Q: What is the target?

A: A bacterial protein containing a DUF4440 domain. The binder is a nanobody, numbered sequentially along its chain rather than by an antibody scheme.

Q: Here is the target: MLNVLTISEMTATRAAIIGLRTNNDFIAGSKAVLIQSLKEKMANGIAHFLFIKKSGEVREAWGTLNKSLVAKYINGRGVSREVFFTTAYFDVEKGAWRSFRWESIISIL

And the starting nanobody: QVQLQESGGGLVQAGGSLRLSCAASERLRNALAMGWFRQGPGKEREFAAAIDRVFDKLYYADSVKGRFTISRDNDKNTVYLQMNSLKPDDTAVYYCAAVQPTPSPDGNEDDGIDYWGQGTQVTVSS

The two are predicted to dock like this:
Amino acid sequence: MLNVLTISEMTATRAAIIGLRTNNDFIAGSKAVLIQSLKEKMANGIAHFLFIKKSGEVREAWGTLNKSLVAKYINGRGVSREVFFTTAYFDVEKGAWRSFRWESIISIL
Amino acid sequence: QVQLQESGGGLVQAGGSLRLSCAASERLRNALAMGWFRQGPGKEREFAAAIDRVFDKLYYADSVKGRFTISRDNDKNTVYLQMNSLKPDDTAVYYCAAVQPTPSPDGNEDDGIDYWGQGTQVTVSS
Repeated sequence: MLNVLTISEMTATRAAIIGLRTNNDFIAGSKAVLIQSLKEKMANGIAHFLFIKKSGEVREAWGTLNKSLVAKYINGRGVSREVFFTTAYFDVEKGAWRSFRWESIISIL
Repeated sequence: QVQLQESGGGLVQAGGSLRLSCAASERLRNALAMGWFRQGPGKEREFAAAIDRVFDKLYYADSVKGRFTISRDNDKNTVYLQMNSLKPDDTAVYYCAAVQPTPSPDGNEDDGIDYWGQGTQVTVSS
């Protein structure tokens, strides 16, 4: 189930948290929108994206949330990560679930 | 140094209740969210419940909704998990978790959690 309020509420939530962590409302808004676009892309297949690790290293990732691609690997992980301000994805290179902190997103490739 | 200390685990019969506590250090007074994960025998660690300070919302995994209640005592800087109607499937090590406004450099990159407790065992017998 998807509706406009739910989408707007999650993007606003992400912007609020990113803003708290970066102290930069302009960056927070653009990263929140970027994450929403990334999640939509991953729902439809594999997305190629960049985020920055705590170490400062840029991580290049190939991830998916596509139900068919991840059906045998779902153990209830994805929803719980959003409550801790990260987005989970199935990393097709590592063959495992990973997540990124919302403020760490750089770009979709 | 321990930043989160769980207590209240133990052995209980099915249908019983337990209350877990997670005492947080002063460093974590401004944590954005705190909550509980659990790991049963041979299973991956899974989310159970959380409370956030940004939106004052409570979150529960479907498997515990209606049976578990999370709460926070700000004066004691402590989060509680009241577990009622316990089932053998609730047997697990329960871990407290916390997320800071500024992510900890010591946190695990793969889960985004800044601090984990050492865990407390809950065993539910039939």

Where do they meet?

A: The target offers a helix bearing T13, I17, L20 and R21, a hydrophobic patch at V83, F84 and F85, and a basic region around K53, K54, R98 and R101. All structures here are predicted, and every effect comes from a computed assessment of the interface, not a measurement.

Q: The first mutant is P103Q/N108Q/D111Q, in CDR3. P103 rests against target R21 and R101, while N108 and D111 only graze the target. Would this make a poorer binder?

A: Yes, a poorer one is predicted, with no reliable placement on the target. Losing proline's rigidity may loosen the loop, but the mutations cannot be separated. The starting design remains the parent, the best so far.

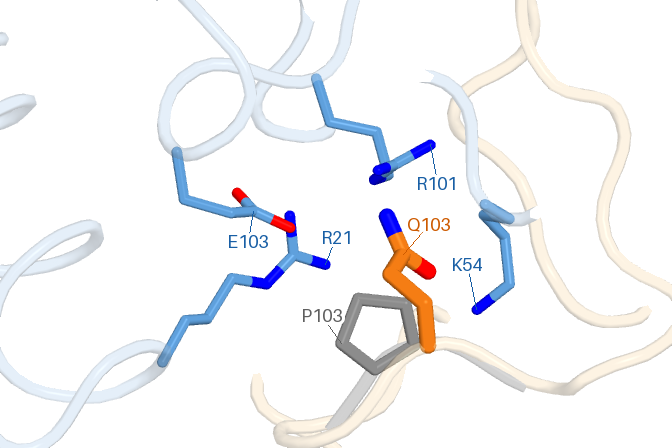
P103Q near target R21, K54, R101 and E103, with the old side chain gray, the new one orange and target residues blue. In every panel, a dashed line is a polar contact in that particular model; the text goes by what most predictions agree on, which may be fewer bonds.

Q: P101 hydrogen-bonds to target R21 through its backbone. Would P101L outcompete the parent?

A: Plausibly it would, by prediction. Leucine keeps that bond and settles against target L20 and R21, probably burying nonpolar surface that proline cannot reach. This becomes the parent.

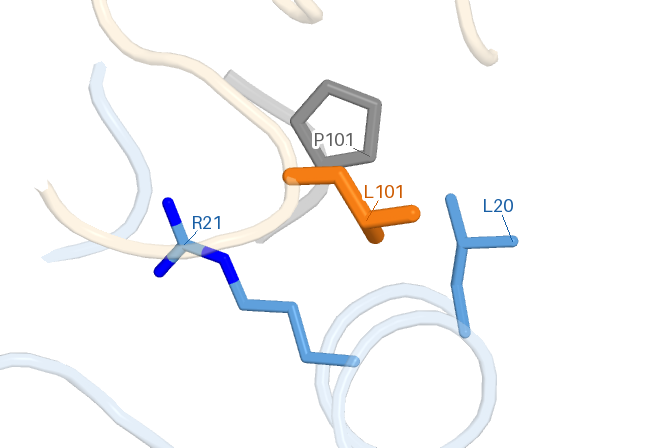
P101L beside target L20 and R21.

Q: L101Y replaces that leucine lying against target L20 and R21. Which direction does binding move?

A: Downward, in the prediction. Tyrosine touches target L20 and hydrogen-bonds to its backbone, but loses R21. The ring seems to fit less well than leucine, which stays.

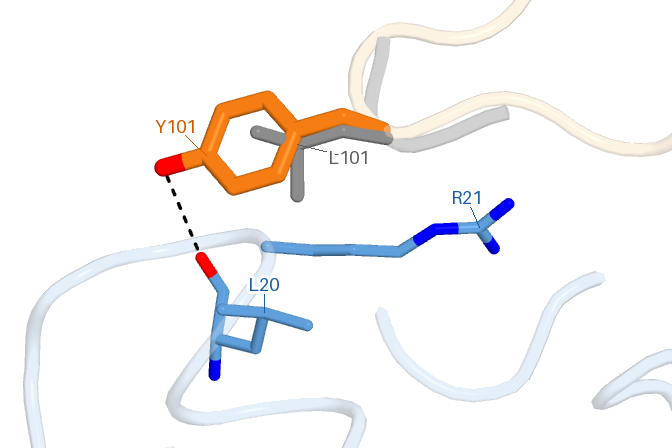
L101Y beside target L20 and R21.

Q: In G35R/D111P, CDR1's G35 brushes target F84, and D111 brushes target R81, T86 and S99. How do you rate it?

A: Most likely very harmful to predicted binding, and no dependable complex emerges. Arginine may crowd the hydrophobic patch, or proline may distort CDR3. Neither is kept.

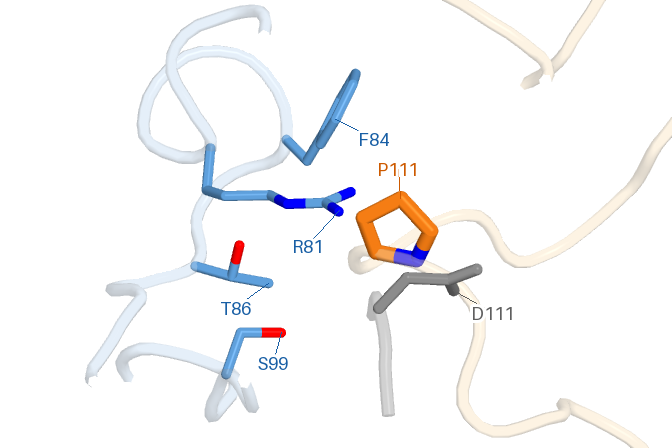
D111P near target R81, F84, T86 and S99.

Q: Consider Q100G/E109D. Q100's backbone bonds to target R21. E109 touches target K53 and K54, bonds to the K54 backbone and forms a salt bridge with target R101. How would you characterise the effect?

A: Favourable: predicted binding improves, making this the parent. D109 keeps the K53 contact and the bond to K54 but loses the salt bridge. The backbones of G100 and L101 now bond to target R101, though L101's bond to R21 goes. The loop may settle better, but neither mutation alone can be credited.

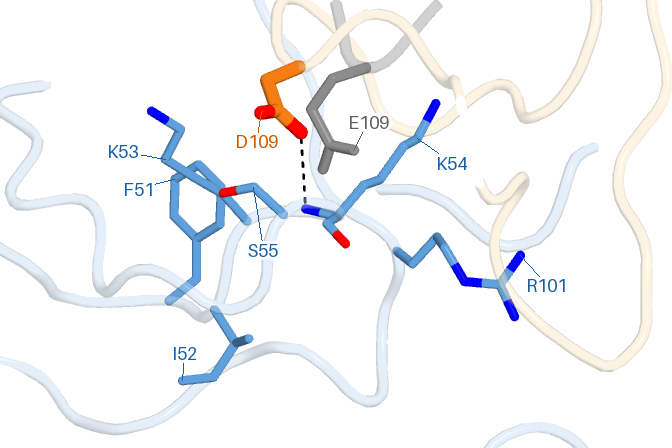
E109D near target K53, K54 and R101.

Q: M34 in CDR1 skims target F84, and D111's backbone now bonds to target K54. What happens to binding with M34T/D111L?

A: It likely falls sharply in the model. T34 still skims F84, while L111 leans on target R81 and loses the K54 bond. Binder A97 also loses target F84. Position 34 usually faces a nanobody's core, so disturbed folding could contribute alongside the lost negative charge. The parent stays.

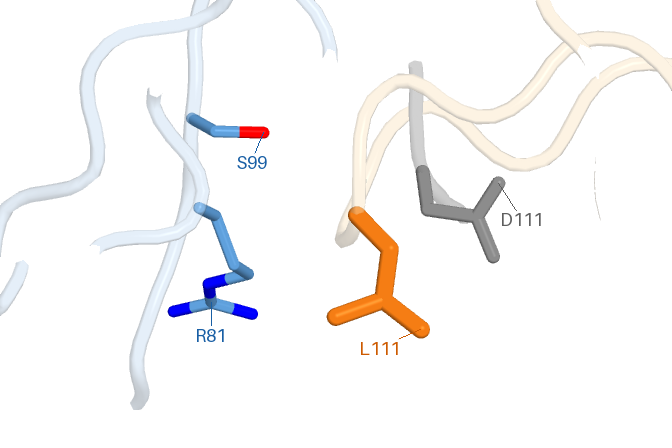
D111L near target R81 and S99, with the old binder laid onto the new pose.

Q: Suppose F55H/G107L/D114E were present. CDR2's F55 lies against target T13 and I17, G107 grazes target K54, and D114 pairs with target R101. Would the binder be poorer?

A: Yes, much poorer, as predicted, so it is dropped. H55 and E114 keep their partners and L107 meets K54, but binder N108 and D109 lose their hydrogen bonds to that lysine. Replacing glycine may reshape the loop, and histidine offers the helix a less hydrophobic face.

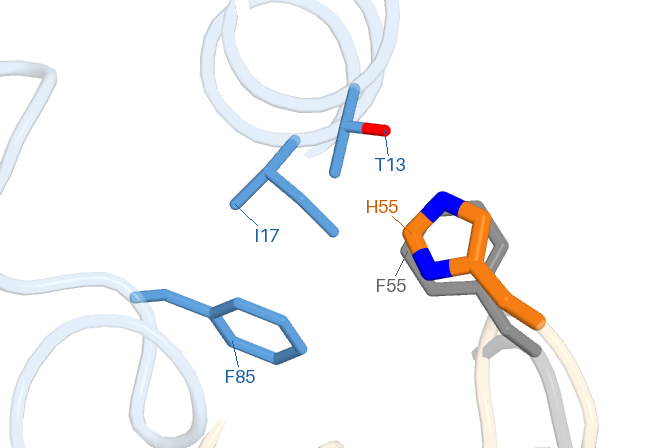
F55H near target T13, I17 and F85.

Q: G107 hardly reaches target K54, and D110 forms a salt bridge with target R98. Would G107W/D110E outcompete the parent?

A: No, the prediction is that it would lose. W107 spreads over target K53, K54 and R101, and E110 keeps the bridge, but binder G100 and L101 lose their bonds to R101. Added bulk may displace useful contacts. The parent stands.

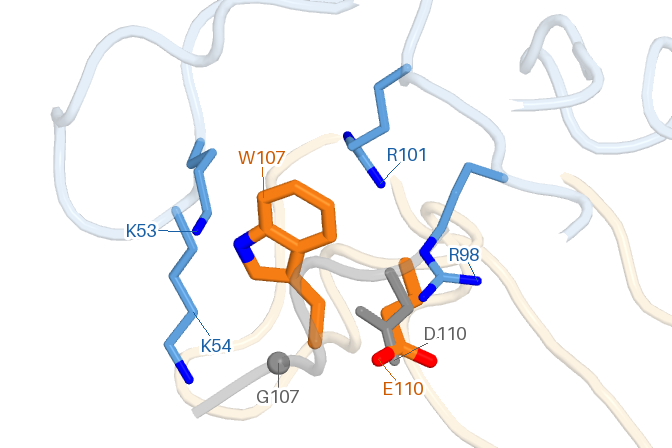
G107W and D110E near target K53, K54, R98 and R101.

Q: L58 in CDR2 has no lasting target contact, and D111's backbone bonds to target K54. Which way does binding move with L58W/D111N?

A: Downward in the model, so neither carries forward. W58 still finds no steady partner. N111 bonds to target S99 instead, and binder G112 loses its bonds there. Every mutant replacing D111 so far fares worse, suggesting its charge or shape matters, though each carries other mutations.

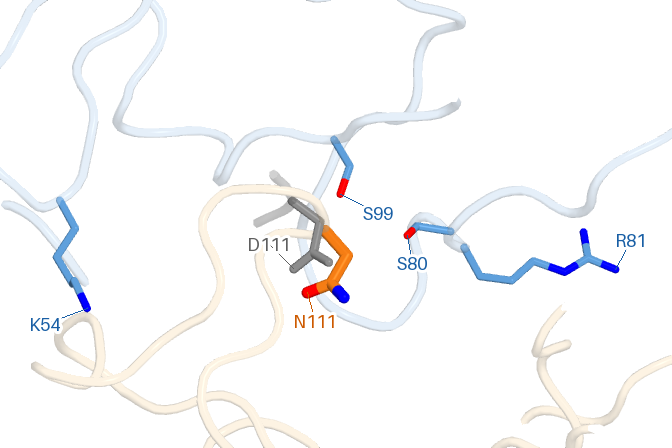
D111N near target K54, S80, R81 and S99.

Q: G112 hydrogen-bonds to target S99, including backbone to backbone. How do you rate G112P?

A: Most likely harmful to predicted binding. Proline touches target T86 and S99, but those bonds vanish, plausibly because it lacks a backbone NH and restricts the loop. Glycine stays.

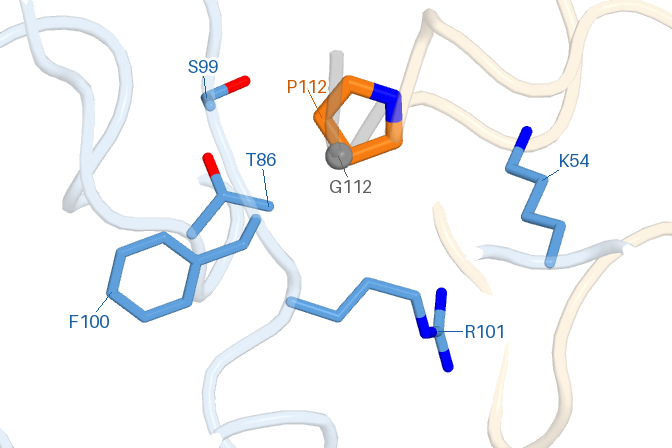
G112P near target T86, S99 and R101.

Q: Take A33L/N108S/D109E. CDR1's A33 touches target F85, N108's backbone bonds to target K54, and D109 touches target K53 and bonds to the K54 backbone. What is the effect?

A: Favourable: computed binding improves, and this is the new parent. The pose shifts, with L33 covering target V83, F84 and F85. E109 regains the salt bridge to target R101, while S108 only grazes K54. Fuller hydrophobic coverage and the longer acid are both plausible contributors.

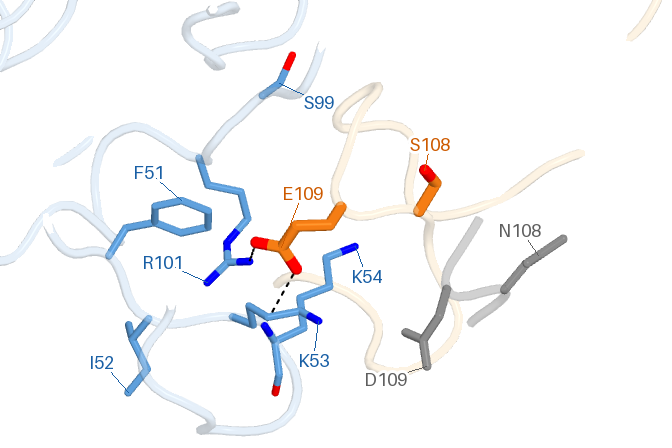
D109E and N108S near target K53, K54, S99 and R101, with the old binder laid onto the new pose.

Q: L32 in CDR1 nestles against target R21 and F85. What happens to binding with L32R?

A: It is predicted to drop steeply, with no trustworthy pose left. Arginine probably suffers from bringing a positive charge beside R21 in place of a nonpolar contact. Leucine stays.

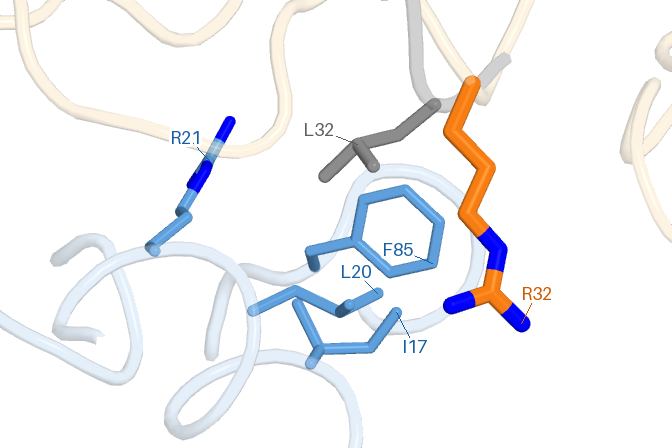
L32R near target I17, L20, R21 and F85, with the variant laid onto the earlier design's pose.

Q: S104's backbone bonds to target K54. Would S104N make a poorer binder?

A: No, it is predicted to be about as good, and the parent stays. N104 loses the bond, as does binder G107, but binder S108 picks one up. The lysine seems able to swap backbone partners.

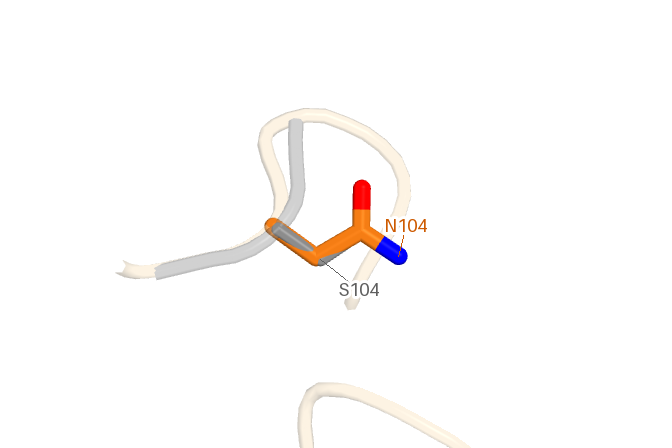
S104N, with no target residue close enough to be drawn.

Q: G100's backbone bonds to target R21. Would G100W outcompete the parent?

A: Plausibly not; their predictions look evenly matched. Tryptophan keeps the bond and adds no contact, suggesting that the backbone does the work here. Glycine is retained.

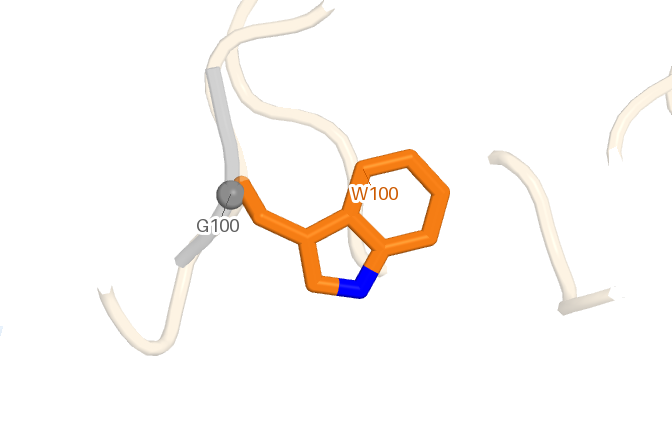
G100W, with no target residue close enough to be drawn.

Q: L33 covers target V83, F84 and F85. Which direction does binding move with L33E?

A: Far downward, by prediction. Glutamate still touches V83 and F85 but loses F84, and binder E109 loses its bridge to target R101. Pressing a charge against this greasy patch is probably costly. The parent keeps leucine.

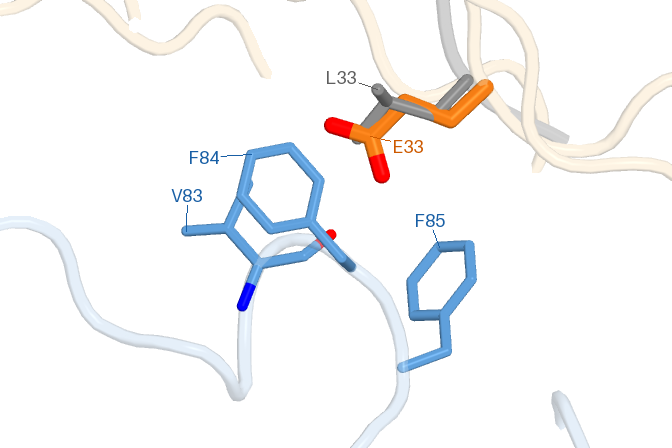
L33E beside target V83, F84 and F85.

Q: Y59 in CDR2 leans on target V83. How do you rate Y59D?

A: Most likely neutral for predicted binding, and it is not adopted. Aspartate still touches V83, although binder V99 loses target F84. Position 59 may sit at the patch's rim, where a charge can stay wet.

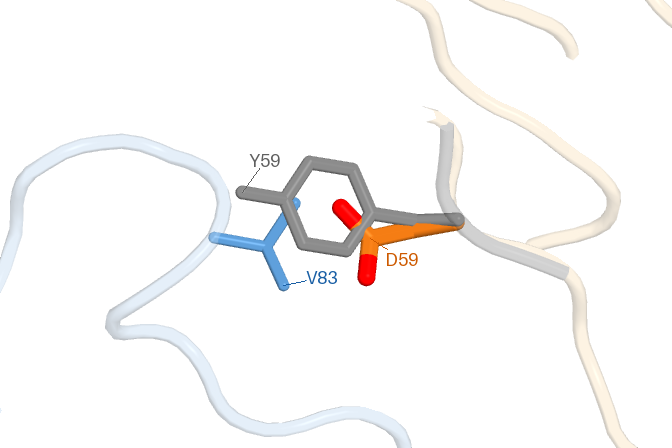
Y59D beside target V83.

Q: In G100L/D110R, G100's backbone bonds to target R21, while D110 forms a salt bridge with target R98 and hydrogen-bonds to target R81 and S99. How would you characterise the effect?

A: Unfavourable: predicted binding suffers. L100 keeps its bond, but R110 puts a like charge beside R98. Since position 100 tolerates even tryptophan, the charge reversal is the likelier cause. The parent stays.

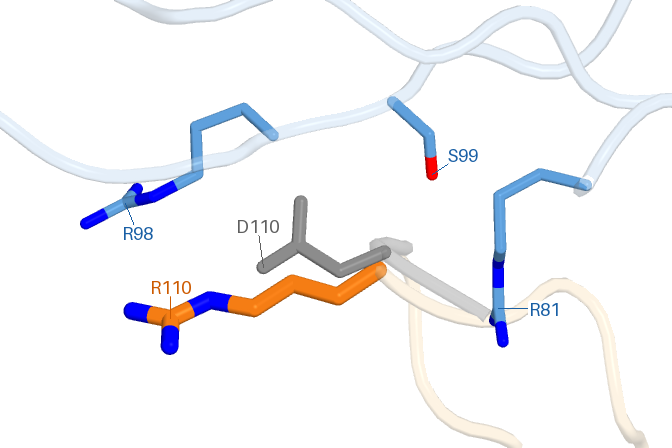
D110R near target R81, R98 and S99.

Q: Which design comes out best overall?

A: The one carrying A33L/Q100G/P101L/N108S, with position 109 back at glutamate. It is predicted to bind far better than the start, through a confidently modelled interface.

Its sequence is: QVQLQESGGGLVQAGGSLRLSCAASERLRNALLMGWFRQGPGKEREFAAAIDRVFDKLYYADSVKGRFTISRDNDKNTVYLQMNSLKPDDTAVYYCAAVGLTPSPDGSEDDGIDYWGQGTQVTVSS

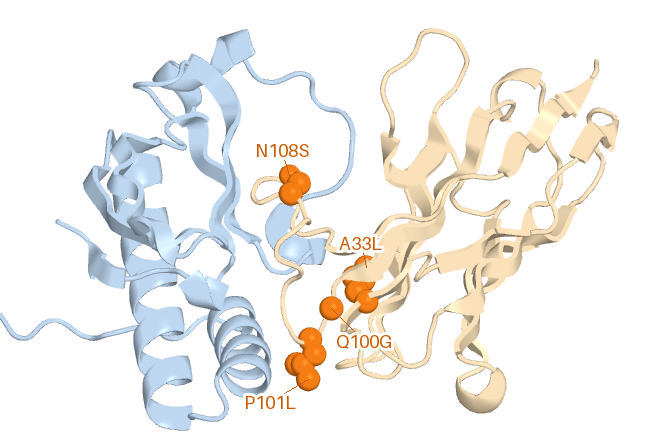
The whole final complex, with the target pale blue, the binder pale orange and side chains that differ from the start as orange spheres.

Q: What does this target want from a binder?

A: The predictions favor nonpolar cover for target V83, F84 and F85, supplied by binder L32 and L33 with F37, F47, V99 and I113. Against the target helix they favor leucine at binder position 101, over proline or tyrosine, with V54 and F55 alongside.

The target's basic region appears to suit an acidic CDR3: binder E109 pairs with target R101, D110 with R98, and D114 with K54. Binder G112 is best kept, as, less certainly, are P103, G107 and D111. Positions 59, 100 and 104 look more forgiving.

The predictions argue against arginine at binder position 32, glutamate at 33, proline at 112 and, probably, a positive charge at 110.